Biochemist: How does a small protein grip a site where greasy leucines and prolines sit among charged side chains and exposed backbone? That is the problem posed by this bacterial CYTH domain-containing protein, and the starting point is a 76-residue minibinder.

Target: MAFEREIKLRFDTAEEARAKILALGATPLHGRRLQEDALLDTEDEMLRRQRSTLRVRSEGGKSLLTFKGPALPGLVKIREEYETVVADGAALLTILEQLGLHIWFRYEKYREEFSADDVVMAVDETPVGTFIELEGGEAAIHATARALGKSPADYITDSYRFLYLQHRDANGLAGHDMVFAGLPTEAPGAKVGRVDA

Starting binder: GLTITPKQMERLWSRVQILSLQEDIEGLEGLIEELKRAVPKMDEESAEQLDQVIAYIQAYLKRLRKLKAQGKSWKD

This is the structural model for those sequences.
Amino acid sequence: MAFEREIKLRFDTAEEARAKILALGATPLHGRRLQEDALLDTEDEMLRRQRSTLRVRSEGGKSLLTFKGPALPGLVKIREEYETVVADGAALLTILEQLGLHIWFRYEKYREEFSADDVVMAVDETPVGTFIELEGGEAAIHATARALGKSPADYITDSYRFLYLQHRDANGLAGHDMVFAGLPTEAPGAKVGRVDA
Amino acid sequence: GLTITPKQMERLWSRVQILSLQEDIEGLEGLIEELKRAVPKMDEESAEQLDQVIAYIQAYLKRLRKLKAQGKSWKD
């Protein structure tokens, strides 16, 4: 059984976020890459009713299958998580469809990852804004958030789908998925996208 | 001033996590008072660490009370 601990912290730009991470002495872990995510569920929303997530992610020419259980109470998002690399993501999606699991939400983001001590820090550039995700041990997350100039009042545990719904409602947008191609014809990173529930 | 060790800090955060999982408002309020009494006895660095725990508990309780007023619990 593996529990992952994480929080999101909002920043104005990826450049600002990256600079603050490097100033902490963090080292590069994985280069900036596009992540394309598909969330799957049954027609009667079995996983959503259990507050769980099944995700197929494509990045850098590989696919990952991830299951996340419901979040535990707290200002740090704690979920049971299982993840494995899958050699053929298209075949995986076909298999899951034959089992009654269908894509119900898609989202995209660019991610660059850094590490320091017990924390992985990810700079996420998304259609709804820029975030740093901190993942690691409880004490290390709090210490790192403070070093980044953030307090517990700034912690975000909301899913990207929830953040997208808020963004969409506030801006009068109509896109189903949180994807960059769903933006109006204006500069990238202005807004728009969907987040996972 | 006294120094709190990394192991003591881990135990403290674990205690906060347990009380949070239980949604134990009285337990968390009691812990805040316990920590506030300890802070003046600590060296500057340890006092800062305890103040961060107090800030976390205060933020957690604020959100928990808001959820309970809405008839809700924690959600994704």
């Amino acid at each position: 059984m593996a529990f992952e601990r994480e929080i999101k912290l909002r920043f104005d730009t990826a450049e600002e976020a990256r600079a603050k991470i490097l100033a902490l002495g963090a080292t590069p872990l994985h280069g900036r890459r596009l992540q394309e995510d598909a969330l799957l569920d049954t027609e009667d929303e079995m996983l959503r009713r259990q507050r769980s997530t099944l995700r197929v992610r494509s990045e850098g020419g590989k696919s990952l299958l991830t299951f996340k259980g419901p979040a535990l109470p707290g200002l740090v998002k704690i979920r049971e998580e299982y993840e494995t690399v899958v050699a053929d993501g298209a075949a995986l999606l076909t298999i899951l469809e034959q089992l009654g699991l269908h894509i119900w939400f898609r989202y995209e983001k660019y991610r660059e990852e850094f590490s320091a001590d017990d924390v992985v820090m990810a700079v996420d550039e998304t259609p709804v804004g820029t975030f740093i995700e901190l993942e690691g041990g409880e004490a290390a997350i709090h210490a790192t958030a403070r070093a980044l100039g953030k307090s517990p009042a700034d912690y975000i545990t909301d899913s990207y789908r929830f953040l997208y719904l808020q963004h969409r409602d506030a801006n009068g947008l109509a896109g189903h998925d949180m994807v960059f191609a769903g933006l109006p014809t204006e500069a990238p990173g202005a807004k728009v996208g969907r987040v996972d529930a | 001033g006294l120094t709190i060790t990394p192991k003591q800090m881990e135990r403290l955060w674990s205690r906060v996590q347990i009380l949070s999982l239980q949604e134990d408002i009285e337990g968390l309020e009691g812990l805040i008072e316990e920590l506030k009494r300890a802070v003046p006895k600590m060296d500057e660095e340890s006092a800062e660490q305890l103040d961060q725990v107090i800030a976390y508990i205060q933020a957690y309780l604020k959100r928990l009370r808001k959820l309970k007023a809405q008839g809700k619990s924690w959600k994704d």

Structural biologist: It has to cover the nonpolar surface without stranding polar groups away from water. All structures and binding changes here come from computer prediction, not from laboratory measurement. Each round compares one swap with the parent, the best design so far.

Biochemist: What happens with Trp74 to Phe, in a binder loop?

Structural biologist: Predicted affinity falls sharply. Tryptophan lies against the target's Pro73, Gly74 and Leu75, whereas the variant cannot be placed reliably on the target. The smaller ring may cover too little of that loop.

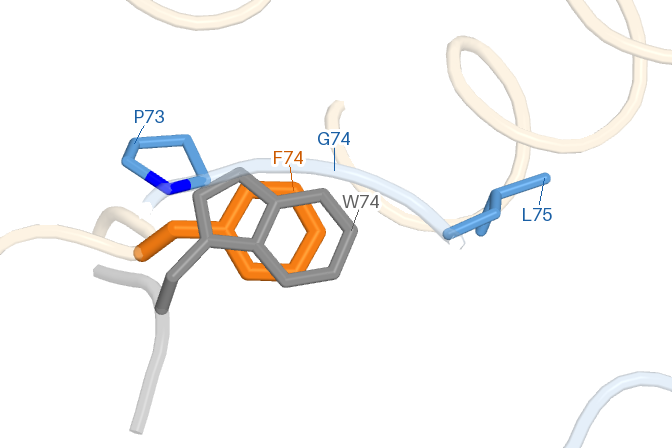
Trp74 to Phe, overlaid on the parent's pose, with the old side chain gray, the new one orange, and target Pro73, Gly74 and Leu75 blue. Throughout, dashed lines are the polar contacts of just the one model drawn; only those that persist from model to model count as bonds in the text.

Biochemist: And Arg63 to Asn, in the binder's third helix?

Structural biologist: A large predicted loss. Arginine touches the target's Leu75 and hydrogen-bonds to its Thr157. Asparagine probably lacks the reach, though the variant's placement is too uncertain to tell.

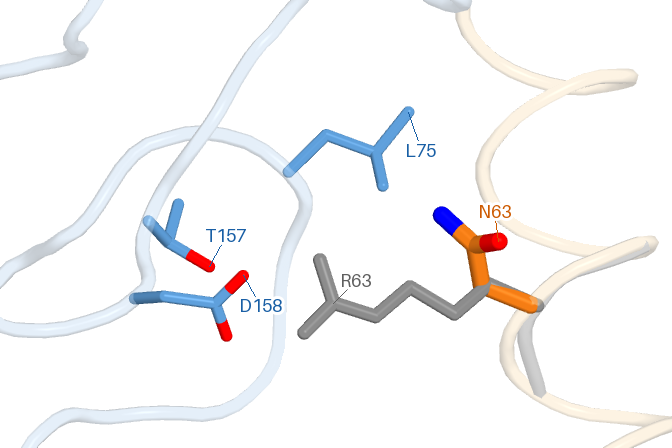
Arg63 to Asn on the parent's pose, near target Leu75, Thr157 and Asp158.

Biochemist: What about Glu23 to Leu, in a binder loop?

Structural biologist: The calculation strongly disfavors it. Glutamate only grazes the target's Pro73, yet with leucine no dependable complex emerges. So slight a contact doesn't explain the result.

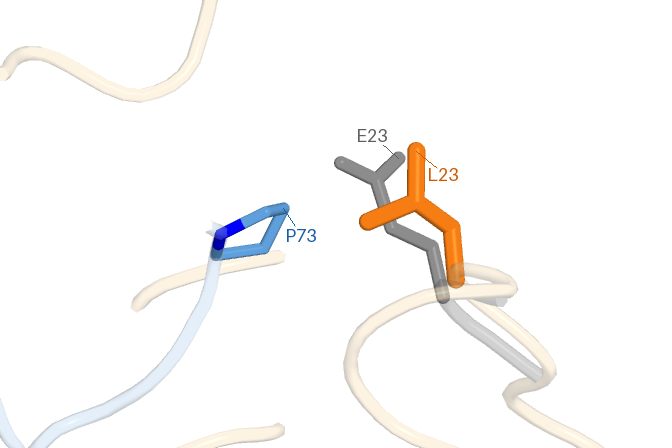
Glu23 to Leu beside target Pro73.

Biochemist: Asp76 to Lys reverses a charge at the binder's tail. How does it fare?

Structural biologist: It is predicted to bind far worse, with no settled binding mode. Aspartate sits at the fringe of the target's Arg51, so lysine might introduce repulsion, but the evidence is thin.

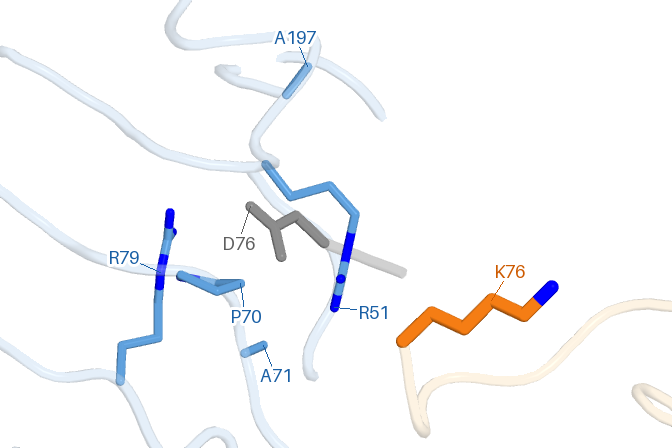
Asp76 to Lys on the parent's pose, with target residues including Arg51 and Arg79.

Biochemist: And Glu48 to Val, in the third helix?

Structural biologist: Predicted affinity is about unchanged, and the parent stays. Glutamate's salt bridge to the target's Arg146 disappears, and valine finds no lasting partner. The binder's Gln52 also loses its packing and backbone hydrogen bond with target His142. These contacts seem dispensable here.

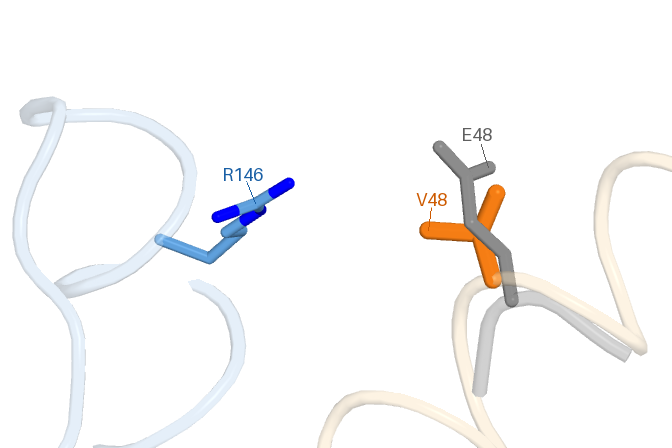
Glu48 to Val beside target Arg146.

Biochemist: What does Arg63 to Ser do?

Structural biologist: It is predicted to destabilize the complex greatly, leaving the binder's position unresolved. Serine can hydrogen-bond, but is presumably too short to replace arginine against the target's Leu75 and Thr157.

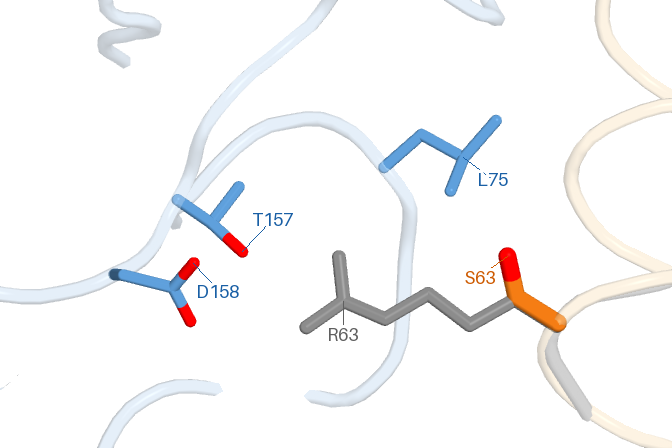
Arg63 to Ser on the parent's pose, near target Leu75, Thr157 and Asp158.

Biochemist: How about Gln17 to Met, in the binder's first helix?

Structural biologist: A steep predicted loss. Glutamine rests on Ile78, in a target strand, while the variant gives no trustworthy arrangement. Methionine is similar in length, which suggests that the polar amide matters.

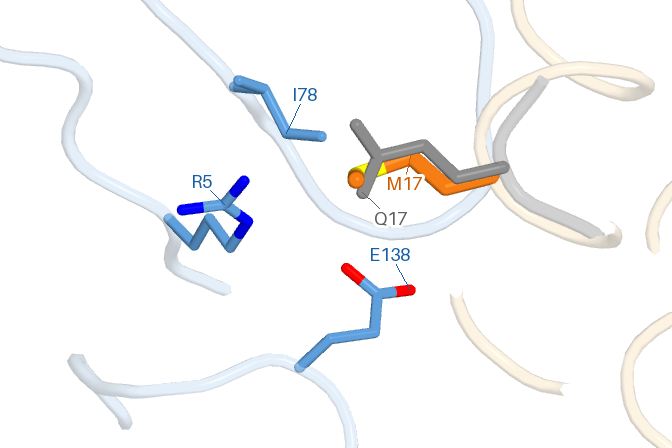
Gln17 to Met on the parent's pose, near target Arg5, Ile78 and Glu138.

Biochemist: And Trp74 to Tyr?

Structural biologist: It is strongly disfavored by the calculation, and no clear docking remains. Tyrosine adds a hydroxyl to phenylalanine's ring, but apparently neither can replace the broad indole across target residues Pro73 to Leu75.

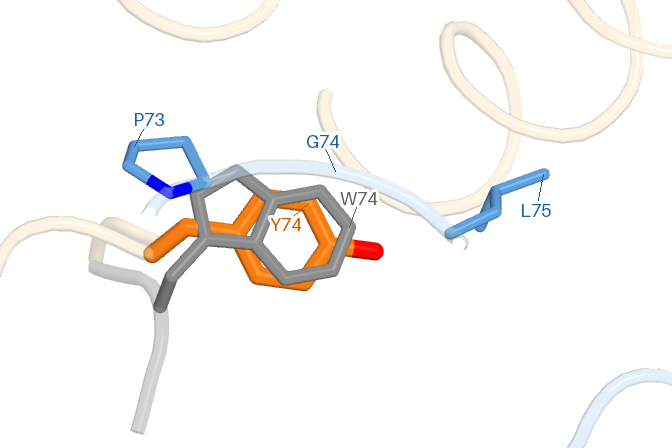
Trp74 to Tyr on the parent's pose, against target Pro73, Gly74 and Leu75.

Biochemist: What about Trp74 to Thr?

Structural biologist: Predicted affinity again falls a long way. The new contacts can't be read reliably, but threonine offers much less surface than tryptophan, consistent with that target loop needing broad cover.

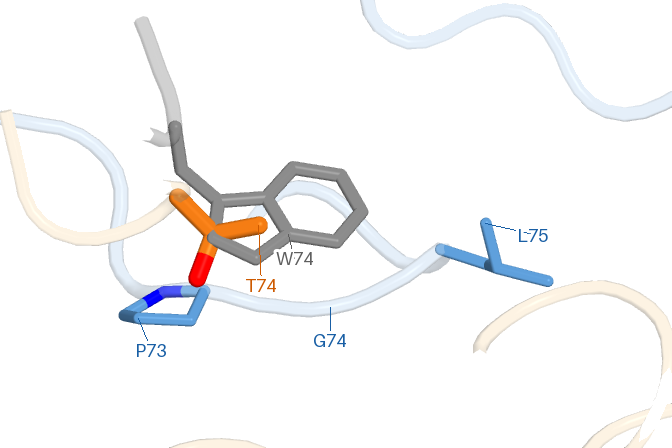
Trp74 to Thr on the parent's pose, against target Pro73, Gly74 and Leu75.

Biochemist: How does Arg63 to Glu come out?

Structural biologist: It is predicted to bind much worse, with no well-defined complex. Glutamate probably gives up arginine's contacts and may repel the target's nearby Asp158. Charge can't be the whole story, since neutral replacements also lose.

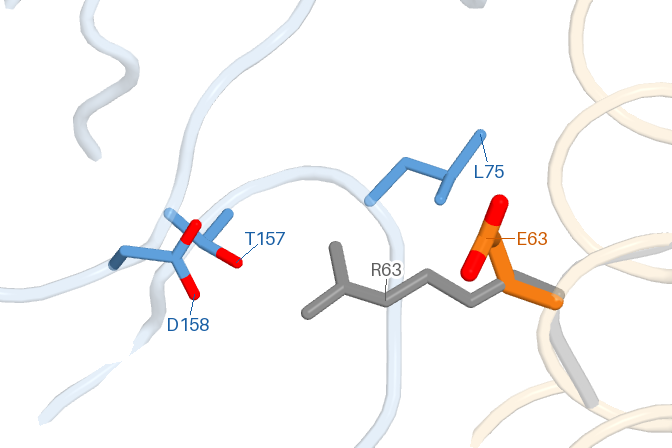
Arg63 to Glu on the parent's pose, near target Leu75, Thr157 and Asp158.

Biochemist: And Gln17 to Asp?

Structural biologist: A large predicted loss, with the binder's placement in doubt. Aspartate is shorter and charged, and may not lie on the target's Ile78 as glutamine does. Polarity alone seems insufficient.

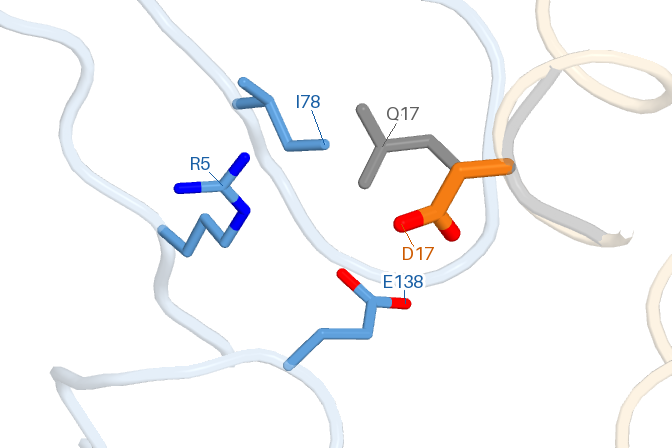
Gln17 to Asp on the parent's pose, near target Arg5, Ile78 and Glu138.

Biochemist: What of Gln52 to Asn, in the third helix?

Structural biologist: The calculation heavily disfavors it and finds no convincing fit. Glutamine contacts the target's His142 and Arg146 and hydrogen-bonds to the His142 backbone. Asparagine is one carbon shorter, so reach may matter, but Glu48 to Val sheds that same bond without penalty, so the explanation is incomplete.

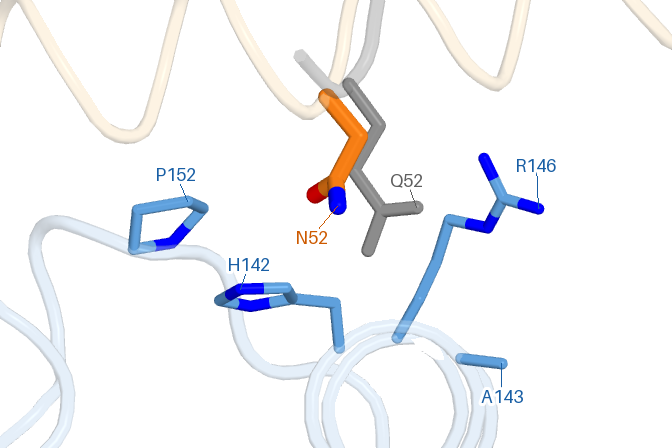
Gln52 to Asn among target His142, Ala143, Arg146 and Pro152.

Biochemist: And Gln17 to Ile?

Structural biologist: Predicted affinity falls steeply, and the bound geometry becomes unreliable. Although glutamine's partner, target Ile78, is hydrophobic, all three replacements fit a need for both length and a polar tip.

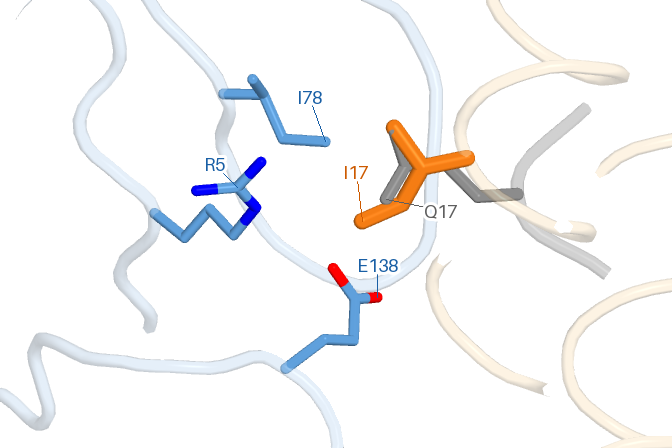
Gln17 to Ile near target Arg5, Ile78 and Glu138.

Biochemist: What happens with Arg63 to Tyr?

Structural biologist: It is predicted to destabilize the complex severely, leaving no credible placement. Bulk apparently cannot substitute for arginine's flexible, positively charged reach toward the target's Leu75 and Thr157. The starting design is still the parent.

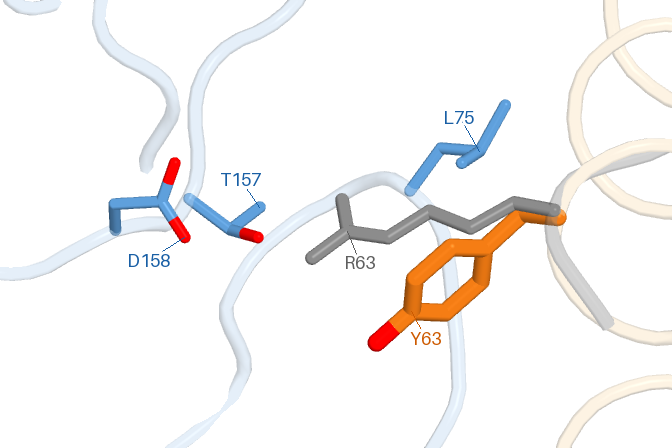
Arg63 to Tyr on the parent's pose, near target Leu75, Thr157 and Asp158.

Biochemist: How about Ala59 to Val, in the third helix?

Structural biologist: A large predicted gain, and this becomes the parent. Alanine touches only the target's Pro152, while valine also reaches Leu75 and Ala153. Its two extra methyl groups plausibly fill a gap between a target loop and helix, burying nonpolar surface on both.

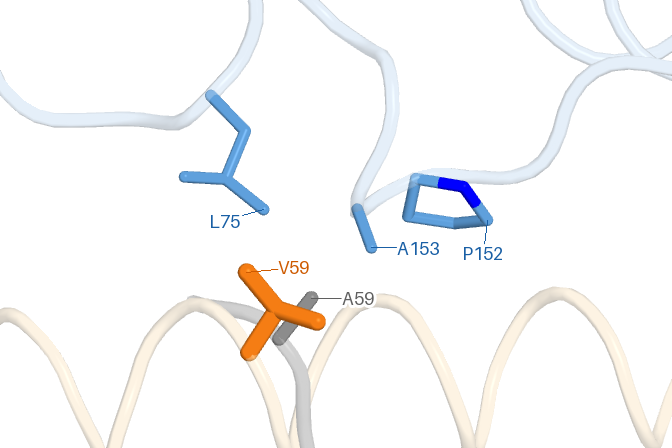
Ala59 to Val among target Leu75, Pro152 and Ala153.

Biochemist: And Leu21 to Ile, in the first helix?

Structural biologist: It is predicted to bind better and is carried forward with Val59. Both isomers lean on the target's Leu72, and the new contacts appear elsewhere: binder Gln17 hydrogen-bonds to target Arg5, and binder Glu23 settles against target Pro73. Branching closer to the backbone may subtly reseat the helix.

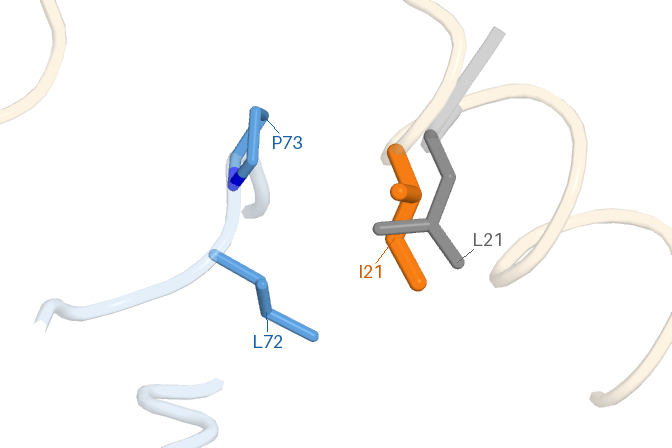
Leu21 to Ile beside target Leu72 and Pro73.

Biochemist: What does Gln52 to Tyr do?

Structural biologist: Predicted affinity rises, making this the new parent. In the previous one, glutamine touches the target's His142, Arg146 and Pro152. Tyrosine gives up His142, including the backbone hydrogen bond, but lies against Arg146, Ser151, Pro152 and Tyr155. It also hydrogen-bonds to target Tyr155 and the Lys150 backbone. A ring tipped with a hydroxyl seems well suited to this partly polar patch.

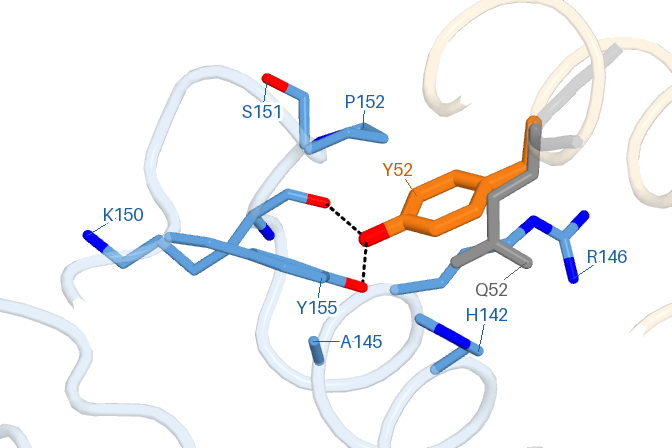
Gln52 to Tyr with target residues including His142, Arg146, Lys150, Pro152 and Tyr155.

Biochemist: And Tyr52 to Glu?

Structural biologist: A large predicted loss, so tyrosine stays. Glutamate touches the target's Arg146 and forms a salt bridge with it, but tyrosine's other contacts vanish, and binder Gln17 loses contact with target Glu138. One ion pair probably cannot repay the lost packing and hydrogen bonds.

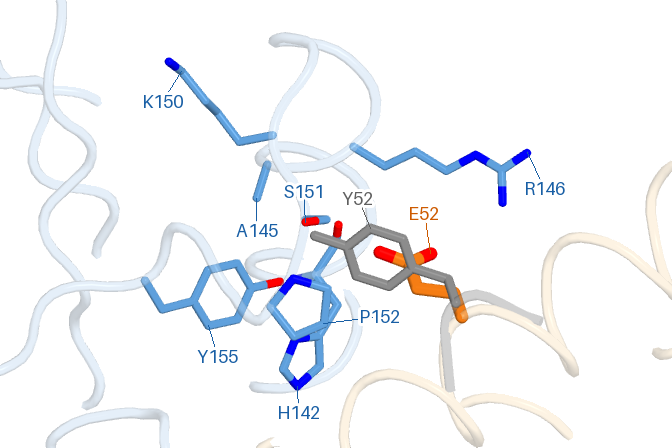
Tyr52 to Glu with target residues including Arg146, Lys150, Ser151, Pro152 and Tyr155.

Biochemist: Which design ranks highest overall?

Structural biologist: The one combining Ala59 to Val, Leu21 to Ile and Gln52 to Tyr. It is predicted to bind far better than the start, with a confidently modelled interface.

Final binder: GLTITPKQMERLWSRVQILSIQEDIEGLEGLIEELKRAVPKMDEESAEQLDYVIAYIQVYLKRLRKLKAQGKSWKD

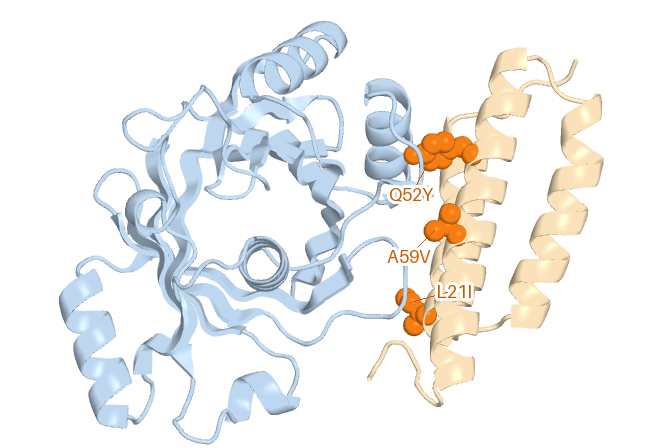
The whole final complex, with the target pale blue, the binder pale orange, and the side chains that differ from the start as orange spheres.

Biochemist: So what does this target want from a binder?

Structural biologist: The predictions favor close cover of the target's Leu72 to Leu75 loop and its Pro152 patch. On the binder, that means a compact branched valine at 59, isoleucine at 21, a broad tryptophan at 74, and tyrosine at 52 for both packing and hydrogen bonding. They also favor glutamine at 17, whose amide reaches target Arg5, and arginine at 63, although in the final model it retains only its contact with target Leu75.

The binder's Trp13, Ala55, Tyr56 and Tyr60 add packing, and Tyr56 hydrogen-bonds to the target's Leu75 backbone, but no swap tests them. Binder Glu45 and Glu48 pair with target Arg146, though the Glu48 bridge looks optional in the starting design.

The predictions argue against smaller side chains at binder position 74, replacing Gln17 or Arg63, asparagine or glutamate at 52, leucine at 23 and lysine at 76. Most of those warnings come from the starting design, and may weigh differently in the final one.